The target was the ribosomal silencing factor RsfS from Acidobacteriota.

Target sequence: MTLDSRLATVVDAARSKKAFRIRLVDVSQIASFTDTMAFMSGGSDRQNRAIAEAIEDALKLADERPISREGEANGNWVLLDYGNLVVHVMDEETRRHYNLEGLWSTGLELELPAETHPDSEVRS

Starting minibinder sequence: SNAANNDEPNLTPEDREVVAMLIRMIFGFLKRGKISQAGFDKDMKALLKHMEVTAADLELIIEEHAKDDPDLKAALEGQVVLLRQ

Folding the sequences together gives this model.
């Protein structure tokens, strides 16, 4: 599965669970360990788990599994490591507090893949 | 920054768990041969500075999150030395 195809799959799955503030950052020029970081938020720890599970399920259909899955004990941050893609699903408070987007802020922000389904999900 | 008091923990236990999670991710790439030791040291320095991790914090992280992983423990002991310079 190509990186572009992975990104589209991830974003579609995240949108299906109403993830918001989805950002894709190309870090290939500033980090040596991955090419792209995806940041996104749910409104609760349960929604964050649902978003992460949707992503895992969608990629599993393409026979892709994470190298590792990590989670904070209180469920407010799920990290999925796919090698050339690392996905962070975090509530907004955790996202602002740790500010990982600031750590890799010199990366190139990527345009999100276009939605291929009805626009009812854009209000998230 | 060099201004951090390395003799005192700065982070809550929850913050240390988050840092441990990110460390495991970066260390995994080193173990798989995807990054060099120099790349690991660079990425770790950036992470530890950003999260304001002191040497005392990192010693607690080793005890709490790396005691059963000898390779990670050794790598983090090296990072403690770097922080104390």
């Amino acid at each position: 599965m190509t990186l572009d195809s992975r990104l589209a799959t991830v974003v579609d799955a995240a949108r299906s669970k109403k993830a918001f503030r989805i950002r894709l950052v190309d870090v290939s020029q500033i980090a040596s360990f991955t090419d792209t970081m995806a940041f996104m938020s749910g409104g609760s720890d349960r929604q964050n788990r649902a978003i992460a599970e949707a992503i895992e399920d969608a990629l599993k259909l393409a026979d892709e599994r994470p190298i590792s899955r990590e989670g904070e004990a209180n469920g407010n941050w799920v990290l999925l490591d796919y090698g050339n893609l690392v996905v962070h699903v975090m509530d907004e408070e955790t996202r602002r507090h740790y500010n990982l987007e600031g750590l890799w802020s010199t990366g190139l922000e990527l345009e999100l893949p276009a939605e291929t389904h009805p626009d009812s999900e854009v209000r998230s | 920054s060099n201004a951090a008091n390395n003799d005192e923990p700065n982070l809550t236990p929850e913050d240390r768990e988050v840092v441990a999670m990110l460390i495991r991710m970066i260390f995994g790439f080193l173990k798989r041969g995807k990054i060099s030791q120099a790349g690991f040291d660079k990425d770790m320095k950036a992470l530890l500075k950003h999260m304001e991790v002191t040497a005392a914090d990192l010693e607690l992280i080793i005890e709490e999150h790396a005691k059963d992983d000898p390779d990670l423990k050794a790598a983090l002991e090296g990072q403690v030395v770097l922080l104390r310079q």

Every binding outcome here was computed from the interface of a predicted structure, and nothing was measured.

## Step 1: Arg24

Leucine in place of Arg24, in the binder's second helix, was predicted to weaken binding, so the starting design remained the reference, the best design so far. The arginine had formed a salt bridge with target Glu70, whereas leucine found no consistent partner. Losing a positive charge beside this acidic strand residue probably accounted for the decline.

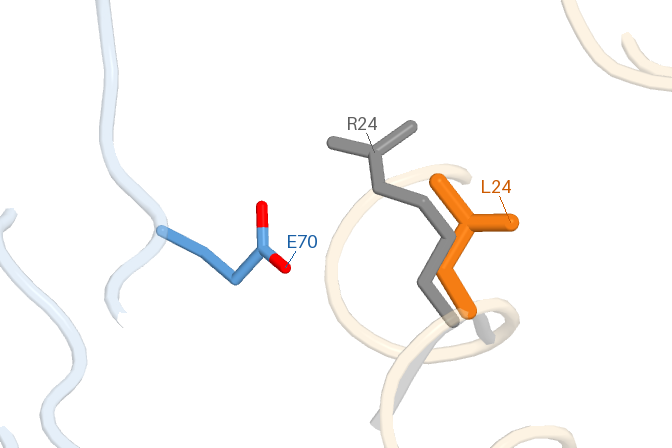
Leucine (orange) in place of binder Arg24 (gray), with target Glu70 (blue). Here and below, any dashes link polar atoms that lie close in one sampled model; the description keeps to bonds found in a majority of the models.

## Step 2: Arg32

With valine in place of Arg32, further along the same helix, the binder scored about level with the reference, and the swap was not kept. Arginine had rested against target Ile67 and paired with target Asp81, and the short valine maintained neither contact. This salt bridge apparently contributed little, as can happen when water competes for both charges.

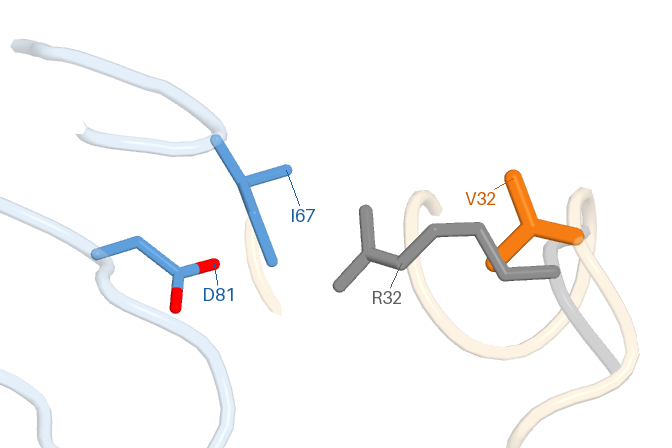
Valine in place of binder Arg32, with target Ile67 and Asp81.

## Step 3: Glu14

Asparagine in place of Glu14, early in the binder's second helix, left predicted binding essentially unchanged and was set aside. Glutamate had only grazed target Tyr98, and asparagine made similarly faint contact with target Glu72 and Tyr98. The negative charge seemed dispensable at this peripheral position.

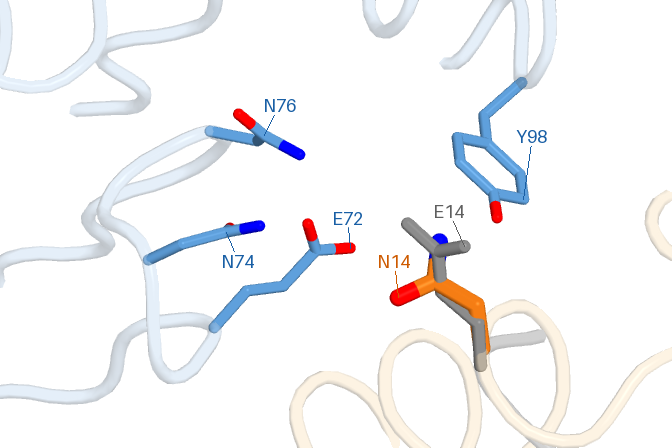
Asparagine in place of binder Glu14, with target Glu72, Asn74, Asn76 and Tyr98.

## Step 4: Val18

The binder with alanine in place of Val18 came out ahead in the prediction and became the reference. Both side chains lay against target Trp77 and Tyr98, so the gain involved no new partner. A methyl group may have fitted beside these rings more comfortably than branched valine, and alanine's greater helical preference may also have steadied the second helix.

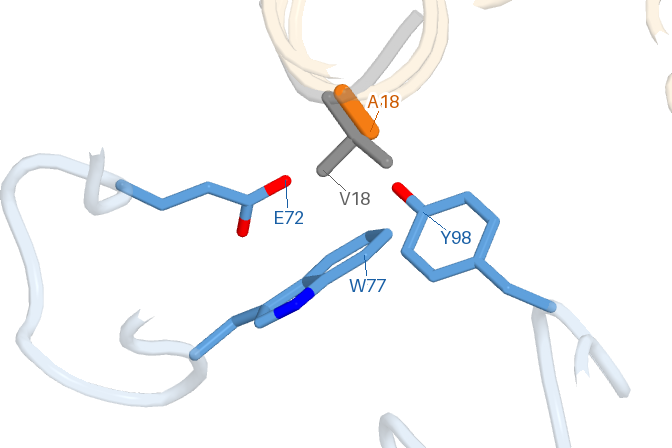
Alanine in place of binder Val18, with target Glu72, Trp77 and Tyr98.

## Step 5: Asp15

Valine in place of Asp15, also in the second helix, made the design less likely to bind, by the model, and was discarded. In the reference, the aspartate hydrogen-bonded to target His97 and Tyr98 while lying against the tyrosine. Valine preserved the packing, but its side chain cannot accept hydrogen bonds, and their loss was the likely cost.

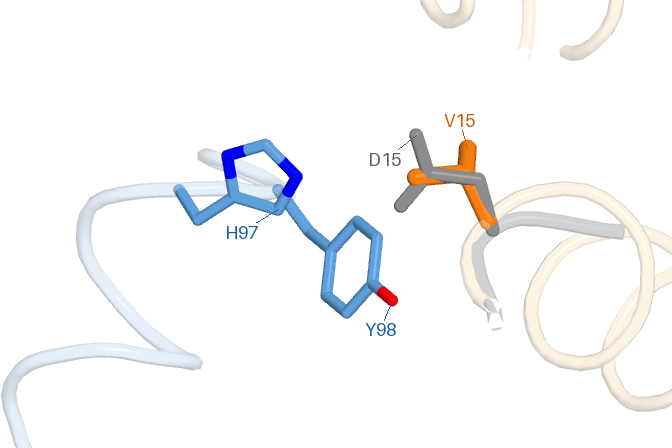
Valine in place of binder Asp15, with target His97 and Tyr98.

## Step 6: Met25

A variant with alanine in place of Met25, in the binder's second helix, scored below the reference and was dropped. Methionine had reached a hydrophobic patch of target Phe33, Leu79 and Val86, while alanine merely brushed target Asp81. Binder Met21 also lost contact with Leu79, although binder Asp43 gained a hydrogen bond to the Phe33 backbone. Reduced packing may have mattered in this background, but the several shifts left the cause uncertain.

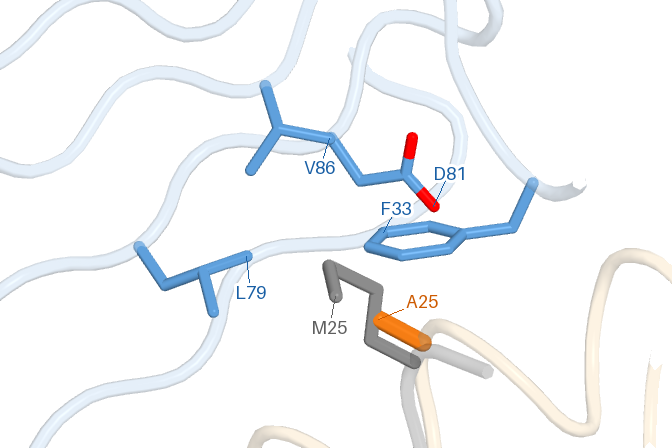
Alanine in place of binder Met25, with target Phe33, Leu79, Asp81 and Val86.

## Step 7: Met25

Proline in place of Met25 was predicted to strengthen binding, and it joined Ala18 in the reference. Its ring sat against target Phe33, Leu79 and Asp81, without reaching Val86. Binder Asp43 gained contact with target Ala31 and a hydrogen bond to the Phe33 backbone. Meanwhile, binder Met21 lost target Leu79, and target Asp81 lost both its contact with binder Phe29 and its salt bridge with binder Arg32. Proline usually disturbs a helix, so a local adjustment may have seated the binder better, though these mixed changes did not establish that.

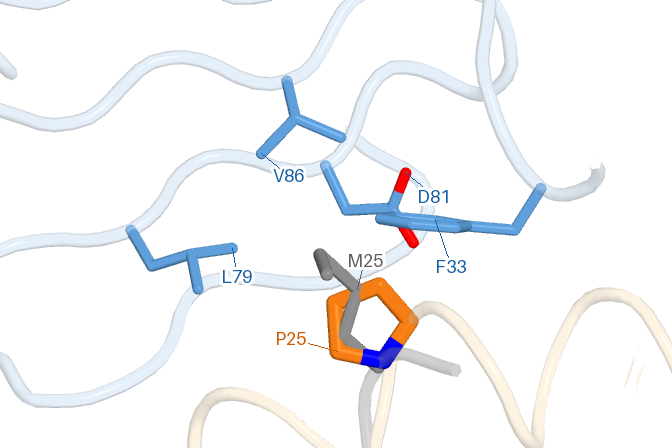
Proline in place of binder Met25, with target Phe33, Leu79, Asp81 and Val86.

## Step 8: Met21

With glutamine in place of Met21, the binder came out far behind in the prediction, and methionine was retained. From the second helix, methionine had covered target Glu70, Gly71 and Trp77. Glutamine kept Glu70 and reached target Leu79, but lost the glycine and tryptophan. A polar amide is costly to bury without hydrogen bonds, and it probably suited this largely nonpolar surface poorly.

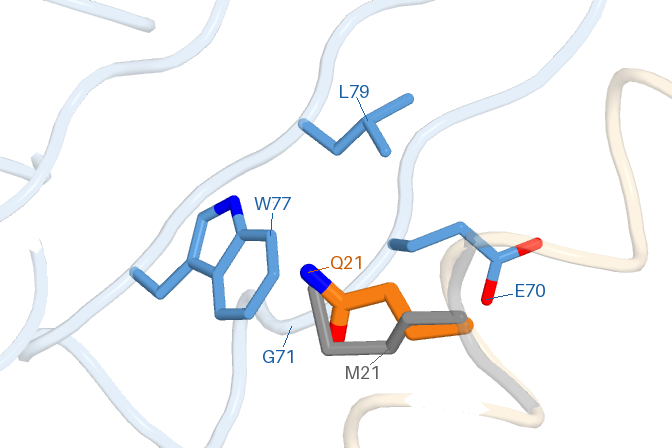
Glutamine in place of binder Met21, with target Glu70, Gly71, Trp77 and Leu79.

## Step 9: Met21

Leucine in place of Met21 made no appreciable difference to predicted binding, so the reference stood. Leucine preserved the contacts with target Glu70, Gly71 and Trp77 and added Leu79. Together with the glutamine result, this suggested that the binder needed hydrophobic character here more than the particular shape of methionine.

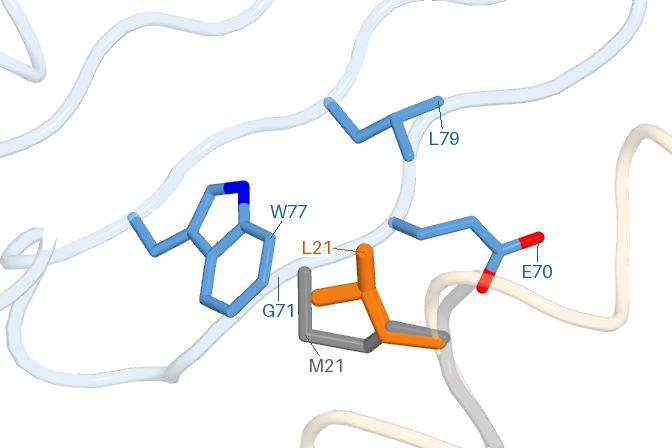
Leucine in place of binder Met21, with target Glu70, Gly71, Trp77 and Leu79.

## Step 10: Glu14

The design with phenylalanine in place of Glu14 was predicted to bind about as well as the reference and was not taken forward. Like glutamate, the aromatic ring only skimmed target Tyr98. Acidic, neutral polar and aromatic residues had now fared alike, presumably because this binder position lay at the rim of the interface.

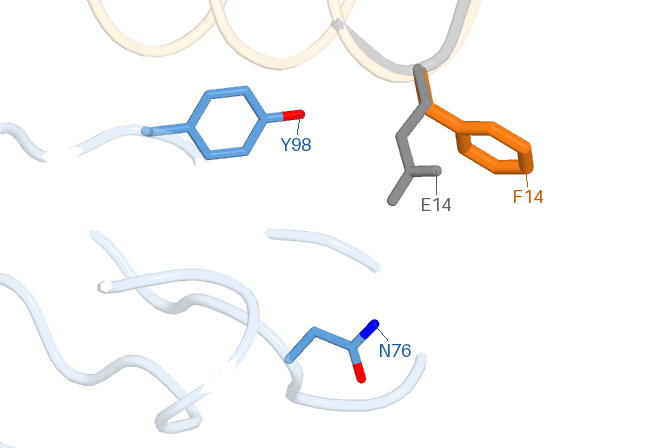
Phenylalanine in place of binder Glu14, with target Asn76 and Tyr98.

## Step 11: Ile26

With leucine in place of Ile26, in the second helix, the design was predicted to bind worse, and isoleucine stayed. Both isomers touched target Phe33, but the neighbouring binder Pro25 lost its own contact with that residue after the swap. Moving the side-chain branch may have disturbed the fit around Phe33 in this particular reference.

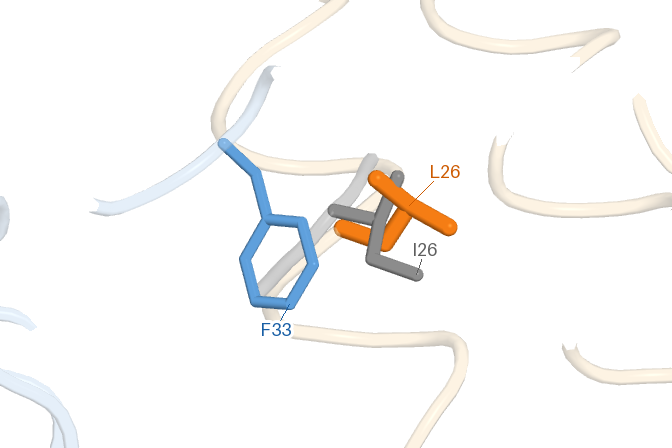
Leucine in place of binder Ile26, with target Phe33.

## Step 12: Phe29

Glutamine in place of Phe29, late in the binder's second helix, scored above the reference and was carried forward with Ala18 and Pro25. Phenylalanine had lain against target Phe33 and Gly83. Glutamine gave up Gly83 but stayed against Phe33 and hydrogen-bonded to its backbone, while Ile35 in the adjoining binder loop gained contact with Phe33. Replacing a rigid ring with a slimmer, flexible chain may have let this target loop settle more closely against the binder.

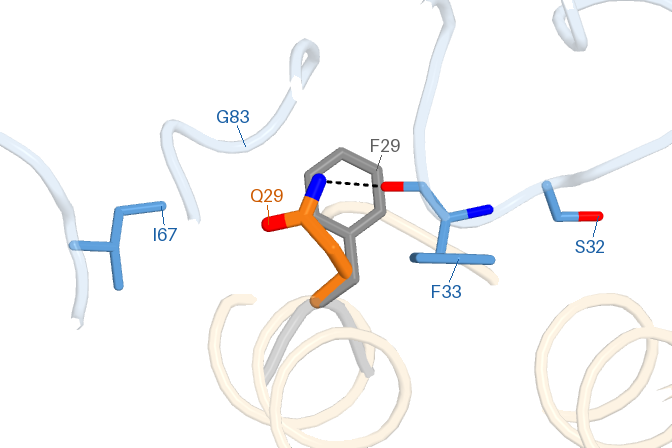
Glutamine in place of binder Phe29, with target Ser32, Phe33, Ile67 and Gly83.

## Step 13: Pro25

Glycine in place of Pro25 came out roughly even in the prediction, and proline was kept. Proline's packing with target Phe33, Leu79 and Asp81 gave way to a marginal contact with Asp81, and binder Met21 lost target Gly71. The contacts did not explain why this was tolerated when alanine had scored below methionine in an earlier reference.

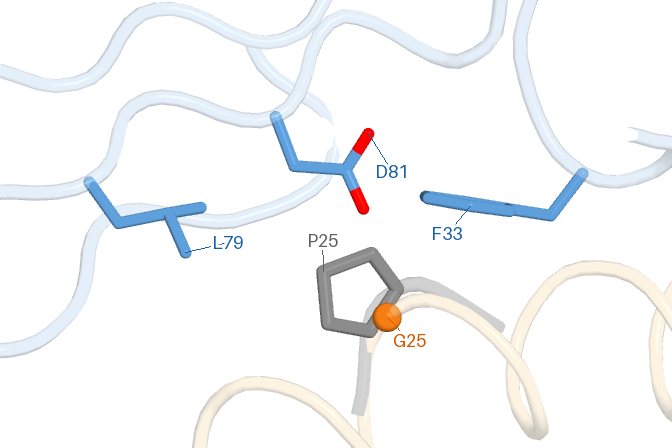
Glycine in place of binder Pro25, with target Phe33, Leu79 and Asp81.

## Step 14: Gln29

By the model, methionine in place of Gln29 left the design about as likely to bind, and the reference was unchanged. Methionine remained against target Phe33 without the backbone hydrogen bond. That bond therefore seemed inessential, and the flexible, unbranched shape shared by both residues was the more plausible advantage over phenylalanine.

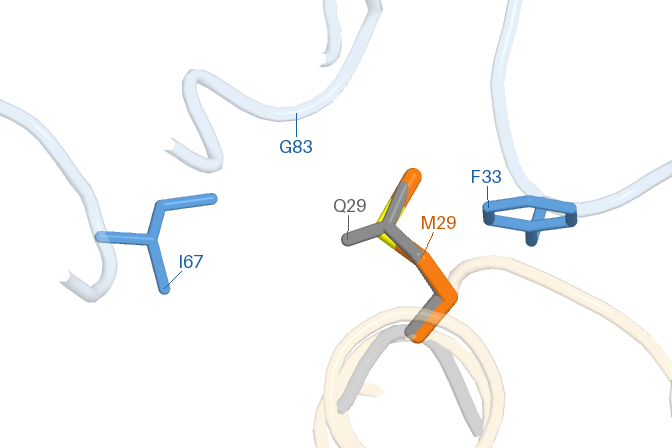
Methionine in place of binder Gln29, with target Phe33, Ile67 and Gly83.

## Step 15: Met51

Tyrosine in place of Met51, in the binder's third helix, scored on a par with the reference and was not adopted. It kept methionine's contact with target Tyr98 and added a hydrogen bond to that residue's backbone. Binder His50, however, lost its own bond to the same backbone and its packing against target Asn99, so the gain and losses may have cancelled.

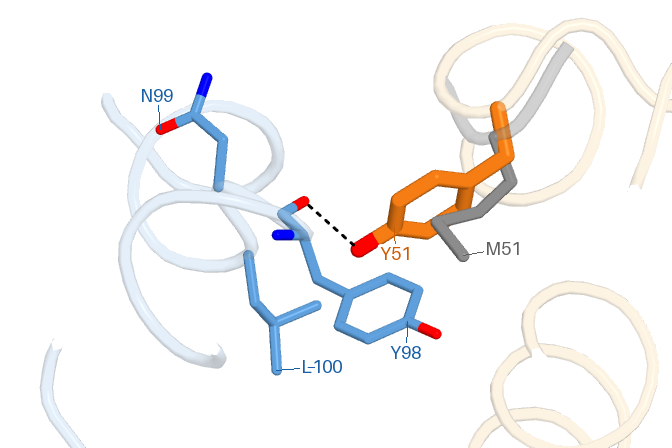
Tyrosine in place of binder Met51, with target Tyr98, Asn99 and Leu100.

## Step 16: Ile26

Phenylalanine in place of Ile26 had little effect on predicted binding, and the binder kept its isoleucine. Either side chain leaned against target Phe33. The larger ring acquired no further steady partner, which suggested that an aromatic pairing offered little beyond the existing aliphatic contact.

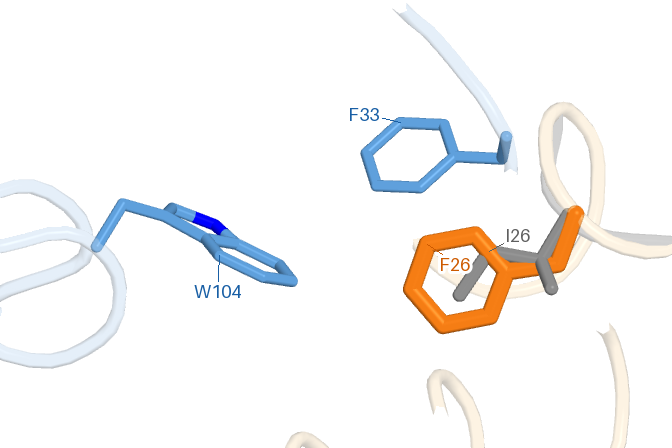
Phenylalanine in place of binder Ile26, with target Phe33 and Trp104.

## Step 17: Ile26

Leucine in place of Ile26, now in a binder carrying Gln29, scored about the same as the reference and was not retained. Both residues again met target Phe33, but this time binder Pro25 lost no contact. The background differed from that of step 11 only at binder position 29, so the earlier penalty may have depended on the bulky phenylalanine there.

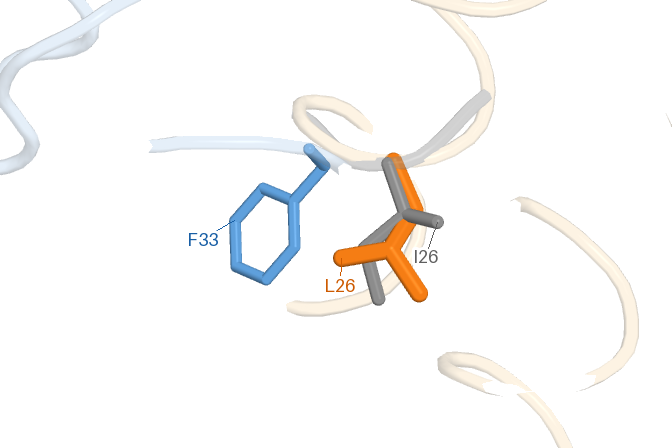
Leucine in place of binder Ile26, with target Phe33.

## The final design and the target's preferences

The best design overall carried alanine in place of Val18, proline in place of Met25 and glutamine in place of Phe29. It came out far ahead of the starting design in the prediction, and its interface was modelled with confidence.

Final sequence: SNAANNDEPNLTPEDREAVAMLIRPIFGQLKRGKISQAGFDKDMKALLKHMEVTAADLELIIEEHAKDDPDLKAALEGQVVLLRQ

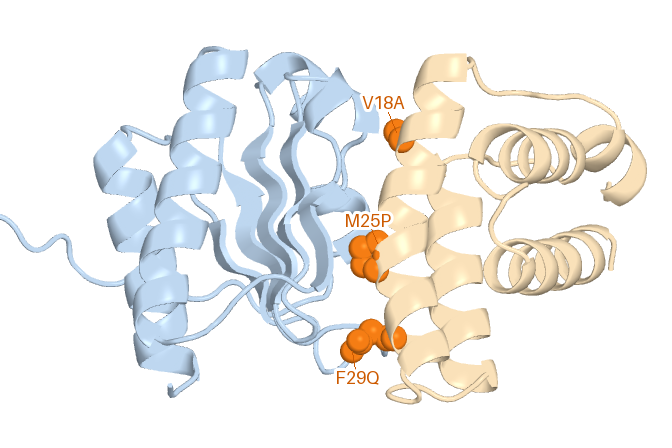
The whole final complex, with the target in pale blue, the binder in pale orange and the changed binder side chains Ala18, Pro25 and Gln29 as orange spheres.

The binder's second helix carried most of the modelled interface. Around target Trp77 and Tyr98, the predictions favored a hydrogen-bonding aspartate at binder position 15, a small alanine at 18 and a hydrophobic methionine or leucine at 21. They also favored arginine at 24 beside target Glu70, although the final model showed packing there without the salt bridge.

Around target Phe33, the predictions favored flexible glutamine or methionine at binder position 29, and with glutamine present they accepted isoleucine, leucine or phenylalanine at 26. At 25, proline outscored methionine and glycine later matched proline, so size offered no simple rule. Binder positions 14, 32 and 51 tolerated the swaps tried. Binder Leu22, Ile35, Asp43 and His50 completed the interface but were never varied.

The swap most clearly to avoid, by the model, was polar glutamine at binder position 21. The predictions also disfavored aliphatic replacements for Asp15 or Arg24, valine at 18, alanine at 25 and phenylalanine at 29, especially with leucine at 26. Overall, they favored a compact, largely nonpolar helical face, with polar side chains placed to meet the target's His97, Tyr98 and Glu70.